The target is the small subunit of a bacterial diol dehydratase, and the binder is a nanobody. The site is mostly helical, with charged side chains mixed among hydrophobic ones.

Target sequence: MLRLGGRDQIELNFSRAAEMTKVSDKRLLEMYNALRPYRSSKQELLDIASELDGLGAPICANFVREAAENYERRKKLKGDN

Starting nanobody: QVQLVESGGGLVQAGDSLTLSCAASGRLSDIVYMGWFRQHPGKEREFVASISATGRVIYYADSVKGRFTISRDDVKNMVYLQMNSLKPEDTAVYYCAAKEGWLGARDAEEYDYWGQGTQVTVSS

This is the structural model for those sequences.
């Protein structure tokens, strides 16, 4: 019995990986650095997401937006520690 | 490596307009922000404006908001600073800068590449 949610997650992971080839390795490394807890403000993360949209990486952009919301709720933004 | 060359500085009167240009060359694919900073005599460089590589994110210092406009031309790899309603306190050396990291778009110490600077002098 296959779970449809599992397939959706696999397809999303493939699509995000394909987007990563559109963004330079340096930009990707700096994106993950900015996603470390207590490193970025909410607005900084939202600005990164907006730029990723402009680079043609909307799935990566949404990943960053979700992180911004999660970090706000969990008190993991810059200044929360 | 990235090279930045400013032009357009000069002597103007209060109330005048002036456009600064910054020509970028070299490996630009890793640049995330380009911006303008200025240095008044005896002071540290201060942020003026910055624009992201796609142009989607733009910041201005409060002191210039509404008077200055940053823009870019991706075909020519140019960044511009249109300065309107100039005041004597705008007198400074203006520097074009570029950075590779996503954070600190307003922070001079986070910028990796710098131009030589161009003098803007606004007389009363």
């Amino acid at each position: 019995m296959l779970r449809l949610g599992g397939r959706d997650q696999i397809e999303l992971n493939f699509s995000r990986a394909a987007e990563m080839t559109k963004v330079s390795d340096k930009r990707l490394l700096e994106m993950y650095n900015a996603l470390r807890p207590y490193r970025s403000s909410k607005q900084e993360l939202l600005d990164i997401a907006s730029e990723l949209d402009g680079l043609g990486a909307p799935i990566c952009a949404n990943f960053v937006r979700e992180a911004a919301e999660n970090y706000e709720r969990r008190k993991k933004l810059k200044g929360d520690n | 490596q990235v090279q930045l060359v400013e032009s357009g500085g000069g002597l103007v009167q209060a109330g005048d307009s002036l456009t600064l240009s910054c020509a970028a060359s070299g490996r630009l694919s890793d640049i995330v922000y380009m911006g303008w900073f200025r240095q008044h005599p005896g002071k540290e460089r201060e942020f003026v404006a910055s624009i992201s590589a796609t142009g989607r994110v733009i910041y201005y210092a409060d002191s210039v908001k509404g008077r200055f406009t940053i823009s870019r031309d991706d075909v020519k790899n140019m960044v511009y600073l249109q300065m309107n309603s100039l005041k004597p306190e705008d007198t400074a050396v203006y520097y074009c800068a570029a950075k590779e990291g996503w954070l600190g778009a307003r922070d001079a110490e986070e910028y990796d590449y710098w131009g030589q600077g161009t003098q803007v002098t606004v007389s009363s």

Numbering runs sequentially along each chain, not by an antibody scheme. All structures and outcomes here are computed, not measured. Each step mutates the parent, meaning the best nanobody so far.

In simulations of the complex, the Ser52Ile, Arg56Ile variant is predicted to bind far less favorably than the parent. In the parent's CDR2, Ser52 hydrogen-bonds to the target's Glu51, and Arg56 rests against the target's Asp53 and Gly54. Isoleucine cannot replace that hydrogen bond, but with two mutations and no reliable pose, the cause stays open.

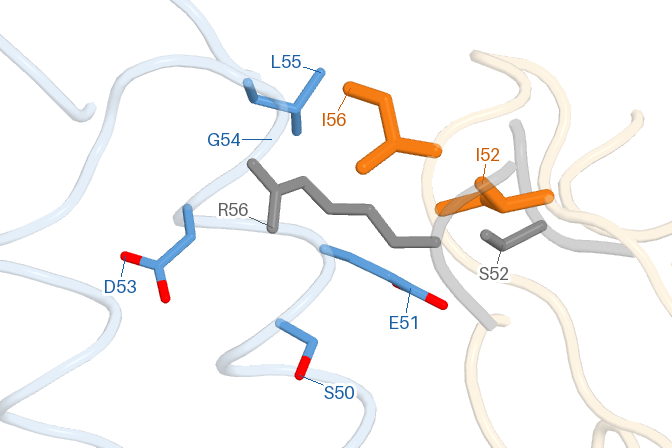
Ser52Ile and Arg56Ile near target Glu51, Asp53 and Gly54, with old side chains gray, new ones orange and target residues blue. The close-ups each come from a single predicted structure, whose polar contacts are dashed; only those that persist from model to model count as bonds in the text.

If Arg56His and Val57Gln are engineered in, the target is expected to find a much looser partner. Val57 normally leans on the target's Asp47, so both mutations alter CDR2 packing. The variant never docks convincingly, and either could be responsible.

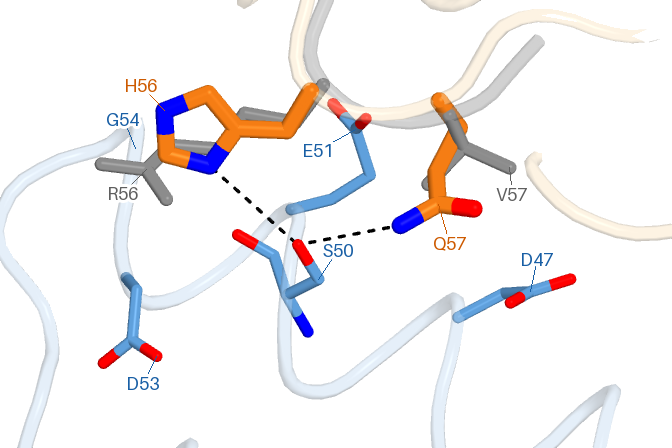
Arg56His and Val57Gln beside target Asp47, Asp53 and Gly54.

What Thr54Ser produces is essentially unaltered predicted binding. Thr54, in CDR2, hydrogen-bonds to the target's Glu51 through both backbone and side chain, and packs against that residue, Gly54 and Leu55. Serine keeps only the side-chain bond, and the binder's Arg56 leaves target Asp53. The lost contacts seem dispensable, but nothing is gained, so the parent stays.

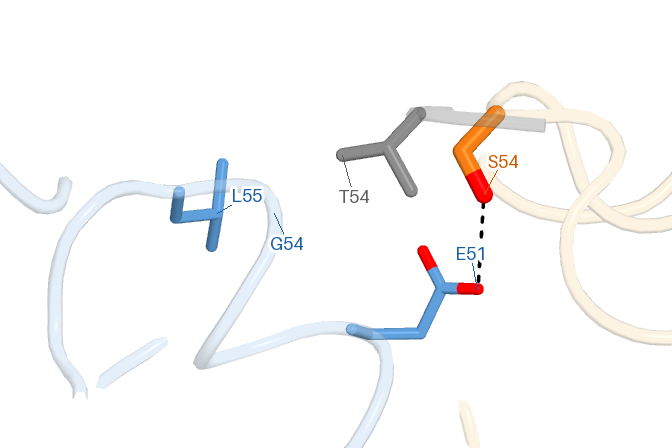
Thr54Ser with target Glu51, Gly54 and Leu55.

The model says Ser29Arg, Ser52Ala, Tyr59Met and Gly101Arg together greatly weaken the interface. The parent's Ser29 backbone bonds to target Arg27, Tyr59 bonds to target Asp47, and Gly101 grazes target Glu30. The hydroxyls at 52 and 59 disappear and two long cations arrive, too much at once to assign blame without a dependable pose.

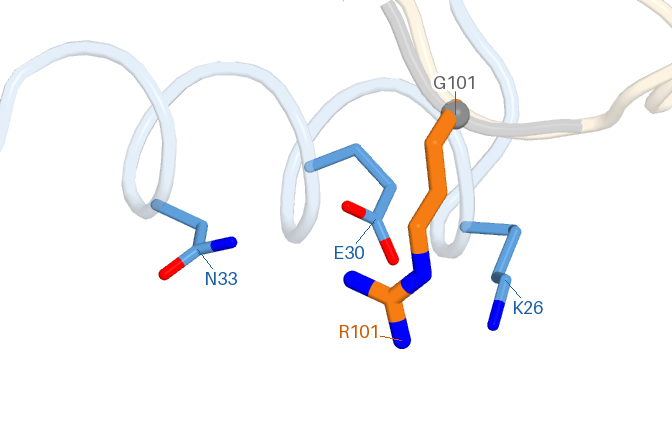
Gly101Arg laid onto the parent's pose, near target Lys26, Glu30 and Asn33.

Simulated against the target, the Ser29Ala, Asp30Glu, Tyr33Arg, Ser52Ile variant is expected to bind much less favorably, with no settled pose. In the parent's CDR1, Asp30 bonds to target Ser24 and lies against Lys26, while Tyr33 only brushes target Asp47. Ser52 loses its hydroxyl again, which is suggestive but not isolated.

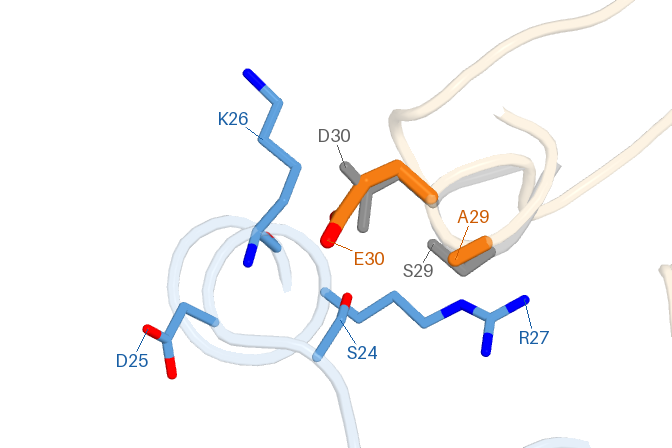
Ser29Ala and Asp30Glu laid onto the parent's pose, by target Ser24, Lys26 and Arg27.

Put in Ser52Pro alone, and the target is predicted to find a far looser partner. This single mutation is enough to lose a credible pose. Proline cannot donate a hydrogen bond to the target's Glu51, and its ring may also distort CDR2.

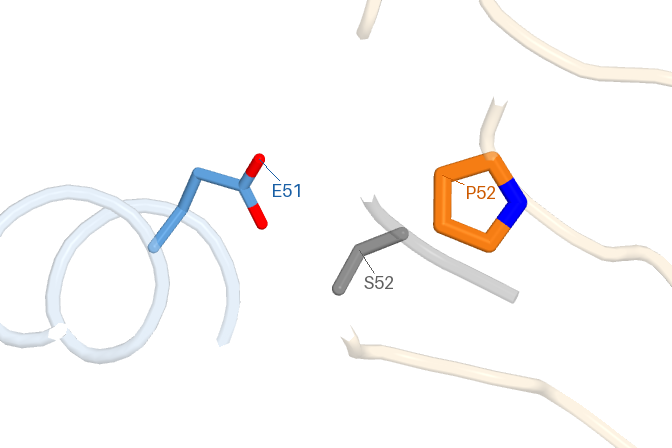
Ser52Pro next to target Glu51.

Thr54Gly with Glu100Asp yields about the same computed binding, so the parent stays. Glycine hardly reaches the target's Glu51. In CDR3, aspartate keeps the salt bridge to target Lys26, gives up the packing there and adds a backbone bond to Arg27. The binder's Trp102 and Leu103 gain backbone bonds to target Glu30, while its Ser29 and Asp30 lose contacts, so gains and losses may cancel.

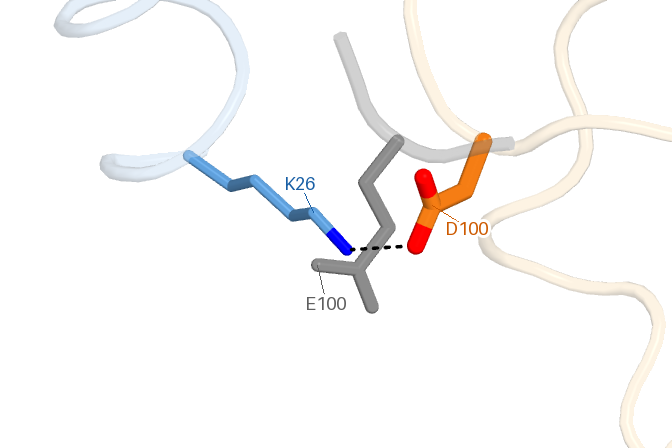
Glu100Asp with target Lys26.

By the model, Val32Phe plus Gly101Asp badly weakens the interface, leaving no trustworthy pose. The parent's Val32 skims target Arg27 and Glu51, and Gly101 skims target Glu30. A phenyl ring may not fit, and a new carboxylate may repel that glutamate, but neither idea is tested alone.

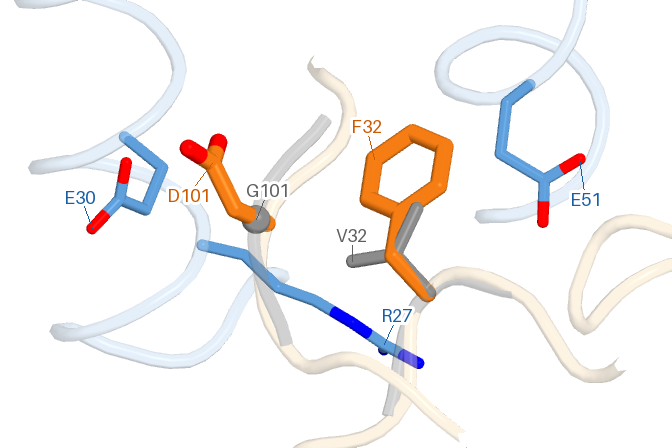
Val32Phe and Gly101Asp laid onto the parent's pose, among target Arg27, Glu30 and Glu51.

In simulation, the Ser52Asn, Trp102Tyr variant is predicted to bind far less favorably and fails to dock consistently. Trp102, in CDR3, bonds to the backbone of the target's Arg27 and packs against that residue, Glu30, Met31, Ile48 and Glu51. Tyrosine would probably fill this space less well, and asparagine, though polar, has a different reach from serine. Either could matter.

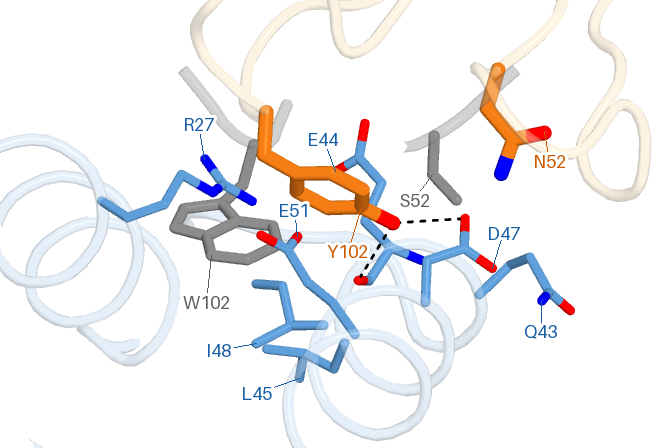
Ser52Asn and Trp102Tyr with target Arg27, Ile48 and Glu51.

With Thr54Arg engineered in, the target should find a looser partner, according to the prediction. Arginine bonds to the backbone of the target's Gly54 and still packs there and on Leu55, but abandons Glu51. The binder's Arg56 and CDR3 gain hydrogen bonds while Ser29 and Asp30 lose theirs. Since serine and glycine are tolerated, bulk or charge is a likelier problem than the missing threonine contacts.

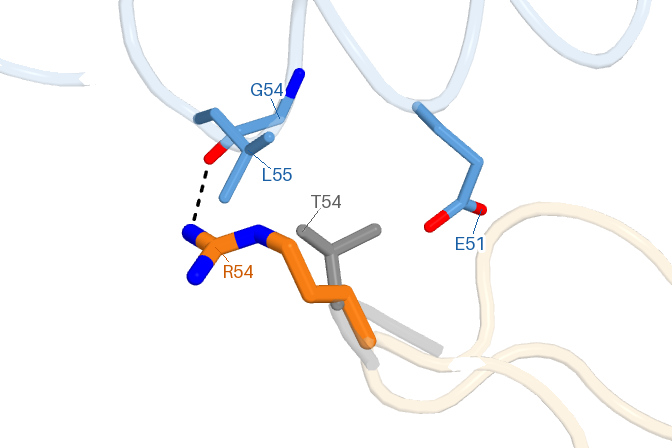
Thr54Arg against target Glu51, Gly54 and Leu55.

What Asp30Ile produces is tighter predicted binding, and this variant becomes the parent. Isoleucine gives up the hydrogen bond to the target's Ser24 but still packs on Lys26, whose long aliphatic stem plausibly suits a nonpolar neighbor. Elsewhere, the binder's Gly104 gains a backbone bond to target Glu44, and its Glu100 now sits near the like-charged target Glu30.

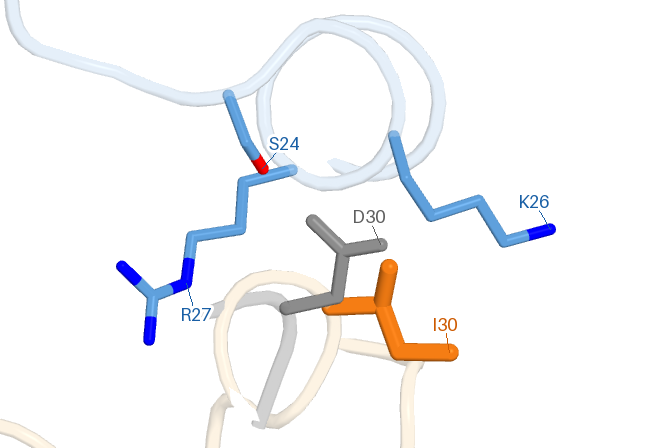
Asp30Ile beside target Ser24, Lys26 and Arg27.

The model has Ser52Pro with Val57Ala severely weakening the interface. Proline removes the bond to the target's Glu51, alanine offers less to pack on Asp47, and no convincing pose emerges. Ser52Pro does as much by itself in the earlier parent, so this says little about alanine.

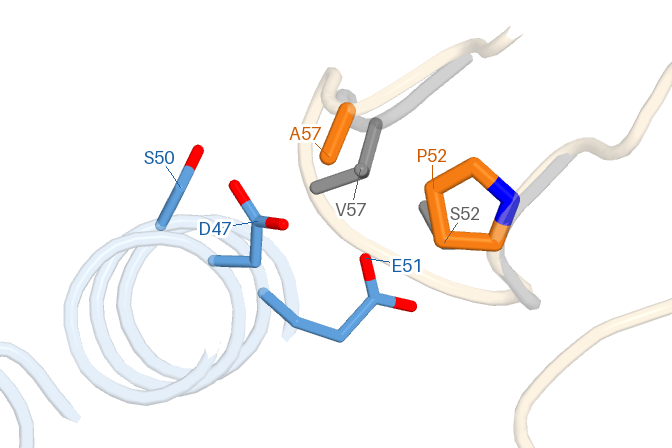
Ser52Pro and Val57Ala laid onto the parent's pose, near target Asp47, Ser50 and Glu51.

In the simulated complex, the Val32Ala, Arg56Ala, Glu100Ser, Gly101Ser variant is predicted to bind more favorably, and all four mutations carry forward. Position 32 eases off the target's Arg27, and position 56 trades target Asp53 and Gly54 for Ser50. Ser100 loses the salt bridge to target Lys26 but makes a backbone bond to Arg27 and removes the like-charge pairing with Glu30, which Ser101 lightly touches.

The binder's Ile30 also shifts from target Lys26 to a backbone bond with Arg27, its Ser29 lets go, and its Trp102 gains a backbone bond to target Glu30. Smaller side chains and less repulsion may let the loops seat better, though no single mutation can take the credit.

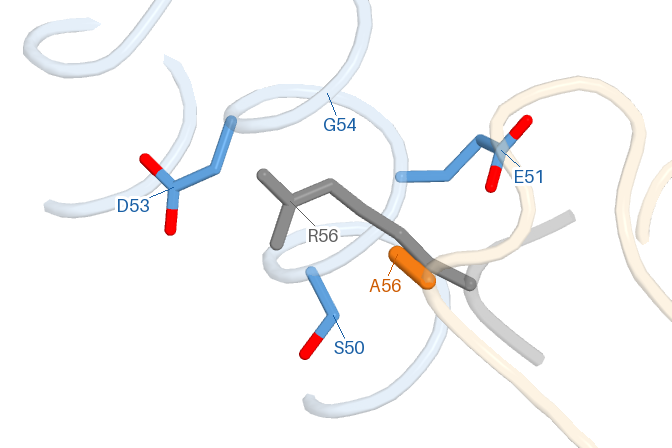
Arg56Ala with target Ser50, Asp53 and Gly54.

If Ile31Tyr and Ala32Pro go into CDR1, the target is expected to find a looser partner. Proline packs on the target's Arg27 and the binder's Ser100 gains a backbone bond to target Lys26, but position 31 loses its backbone bond to Arg27 and makes no lasting contact. Either mutation could be reshaping the loop.

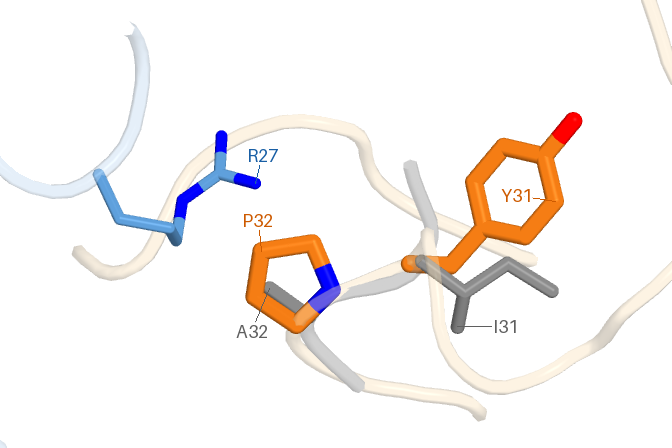
Ile31Tyr and Ala32Pro near target Arg27.

Leu103Ile with Asp107Glu gives tighter computed binding, making this the new parent. Isoleucine packs on the target's Glu44 as leucine does, and neither acid at 107 holds a steady contact. The binder's Trp102 trades target Met31 for Leu55, and its Ser100 adds a backbone bond to target Lys26. The mutated residues' own contacts don't explain the gain, which may come from CDR3 resettling.

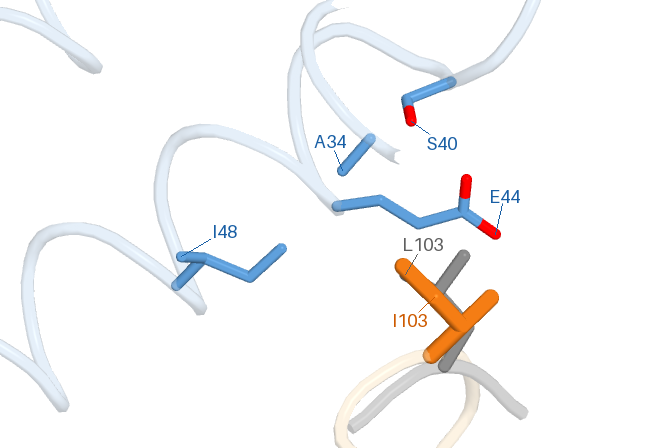
Leu103Ile among target Ala34, Ser40, Glu44 and Ile48.

The model says Ile31Tyr, Ala32Pro, Ala53Ser and Arg106Pro sharply weaken the interface, and it finds no reliable pose. The parent's Ile31 and Ala53 make backbone bonds to target Arg27 and Glu51 respectively, while Arg106 has no stable contact. The CDR1 pair is already unfavorable in the previous parent, and a second proline or the serine may compound that.

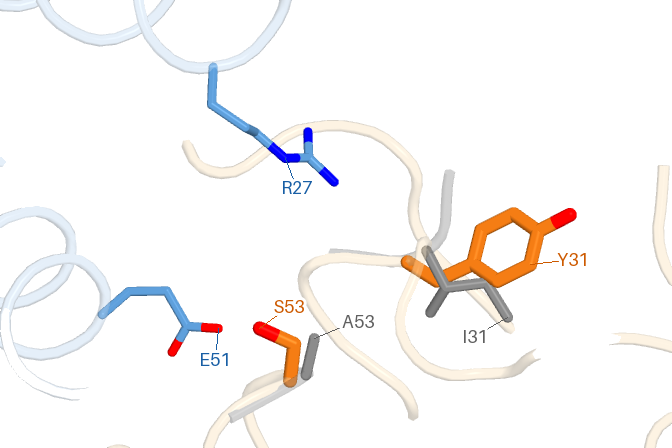
Ile31Tyr and Ala53Ser laid onto the parent's pose, by target Arg27 and Glu51.

The best design overall carries Asp30Ile, Val32Ala, Arg56Ala, Glu100Ser, Gly101Ser, Leu103Ile and Asp107Glu. It is predicted to bind far better than the start, with a confidently modelled interface.

Final nanobody: QVQLVESGGGLVQAGDSLTLSCAASGRLSIIAYMGWFRQHPGKEREFVASISATGAVIYYADSVKGRFTISRDDVKNMVYLQMNSLKPEDTAVYYCAAKSSWIGAREAEEYDYWGQGTQVTVSS

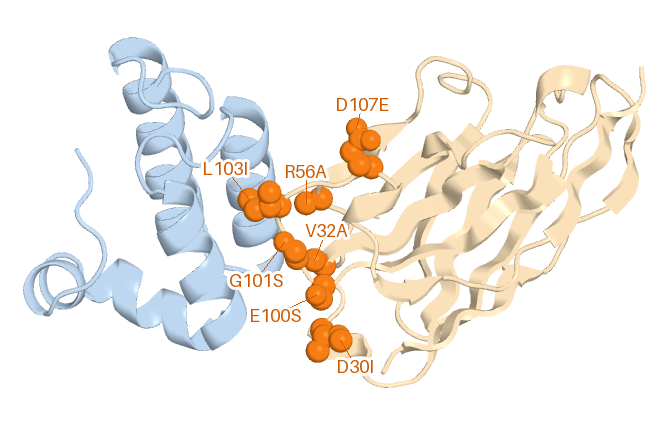
The final complex, with the target pale blue, the binder pale orange and side chains that differ from the start as orange spheres.

For this target, the predictions favor a binder that engages Glu51 with hydrogen bonds from Ser52, the Ala53 backbone and a small residue at 54. They favor keeping Trp102, a large aromatic spanning the target's Arg27, Glu30, Ile48, Glu51, Leu52 and Leu55, although it is never mutated alone. Around these, the binder's Ile30 and Ile31 hold target Arg27 through their backbones, Val57 and Tyr59 cover target Asp47, and Ile103 rests on target Glu44.

Small, neutral side chains at binder positions 32, 56, 100 and 101 are favored as a group, with Ser101 ending up hydrogen-bonded to target Glu30, and the salt bridge to target Lys26 appears expendable. Avoid replacing Ser52, since every variant that does so fares far worse, and avoid arginine at 54 and the Tyr31, Pro32 pair. Bulk at 32 and charge at 101 also look risky, though they appear only in combinations.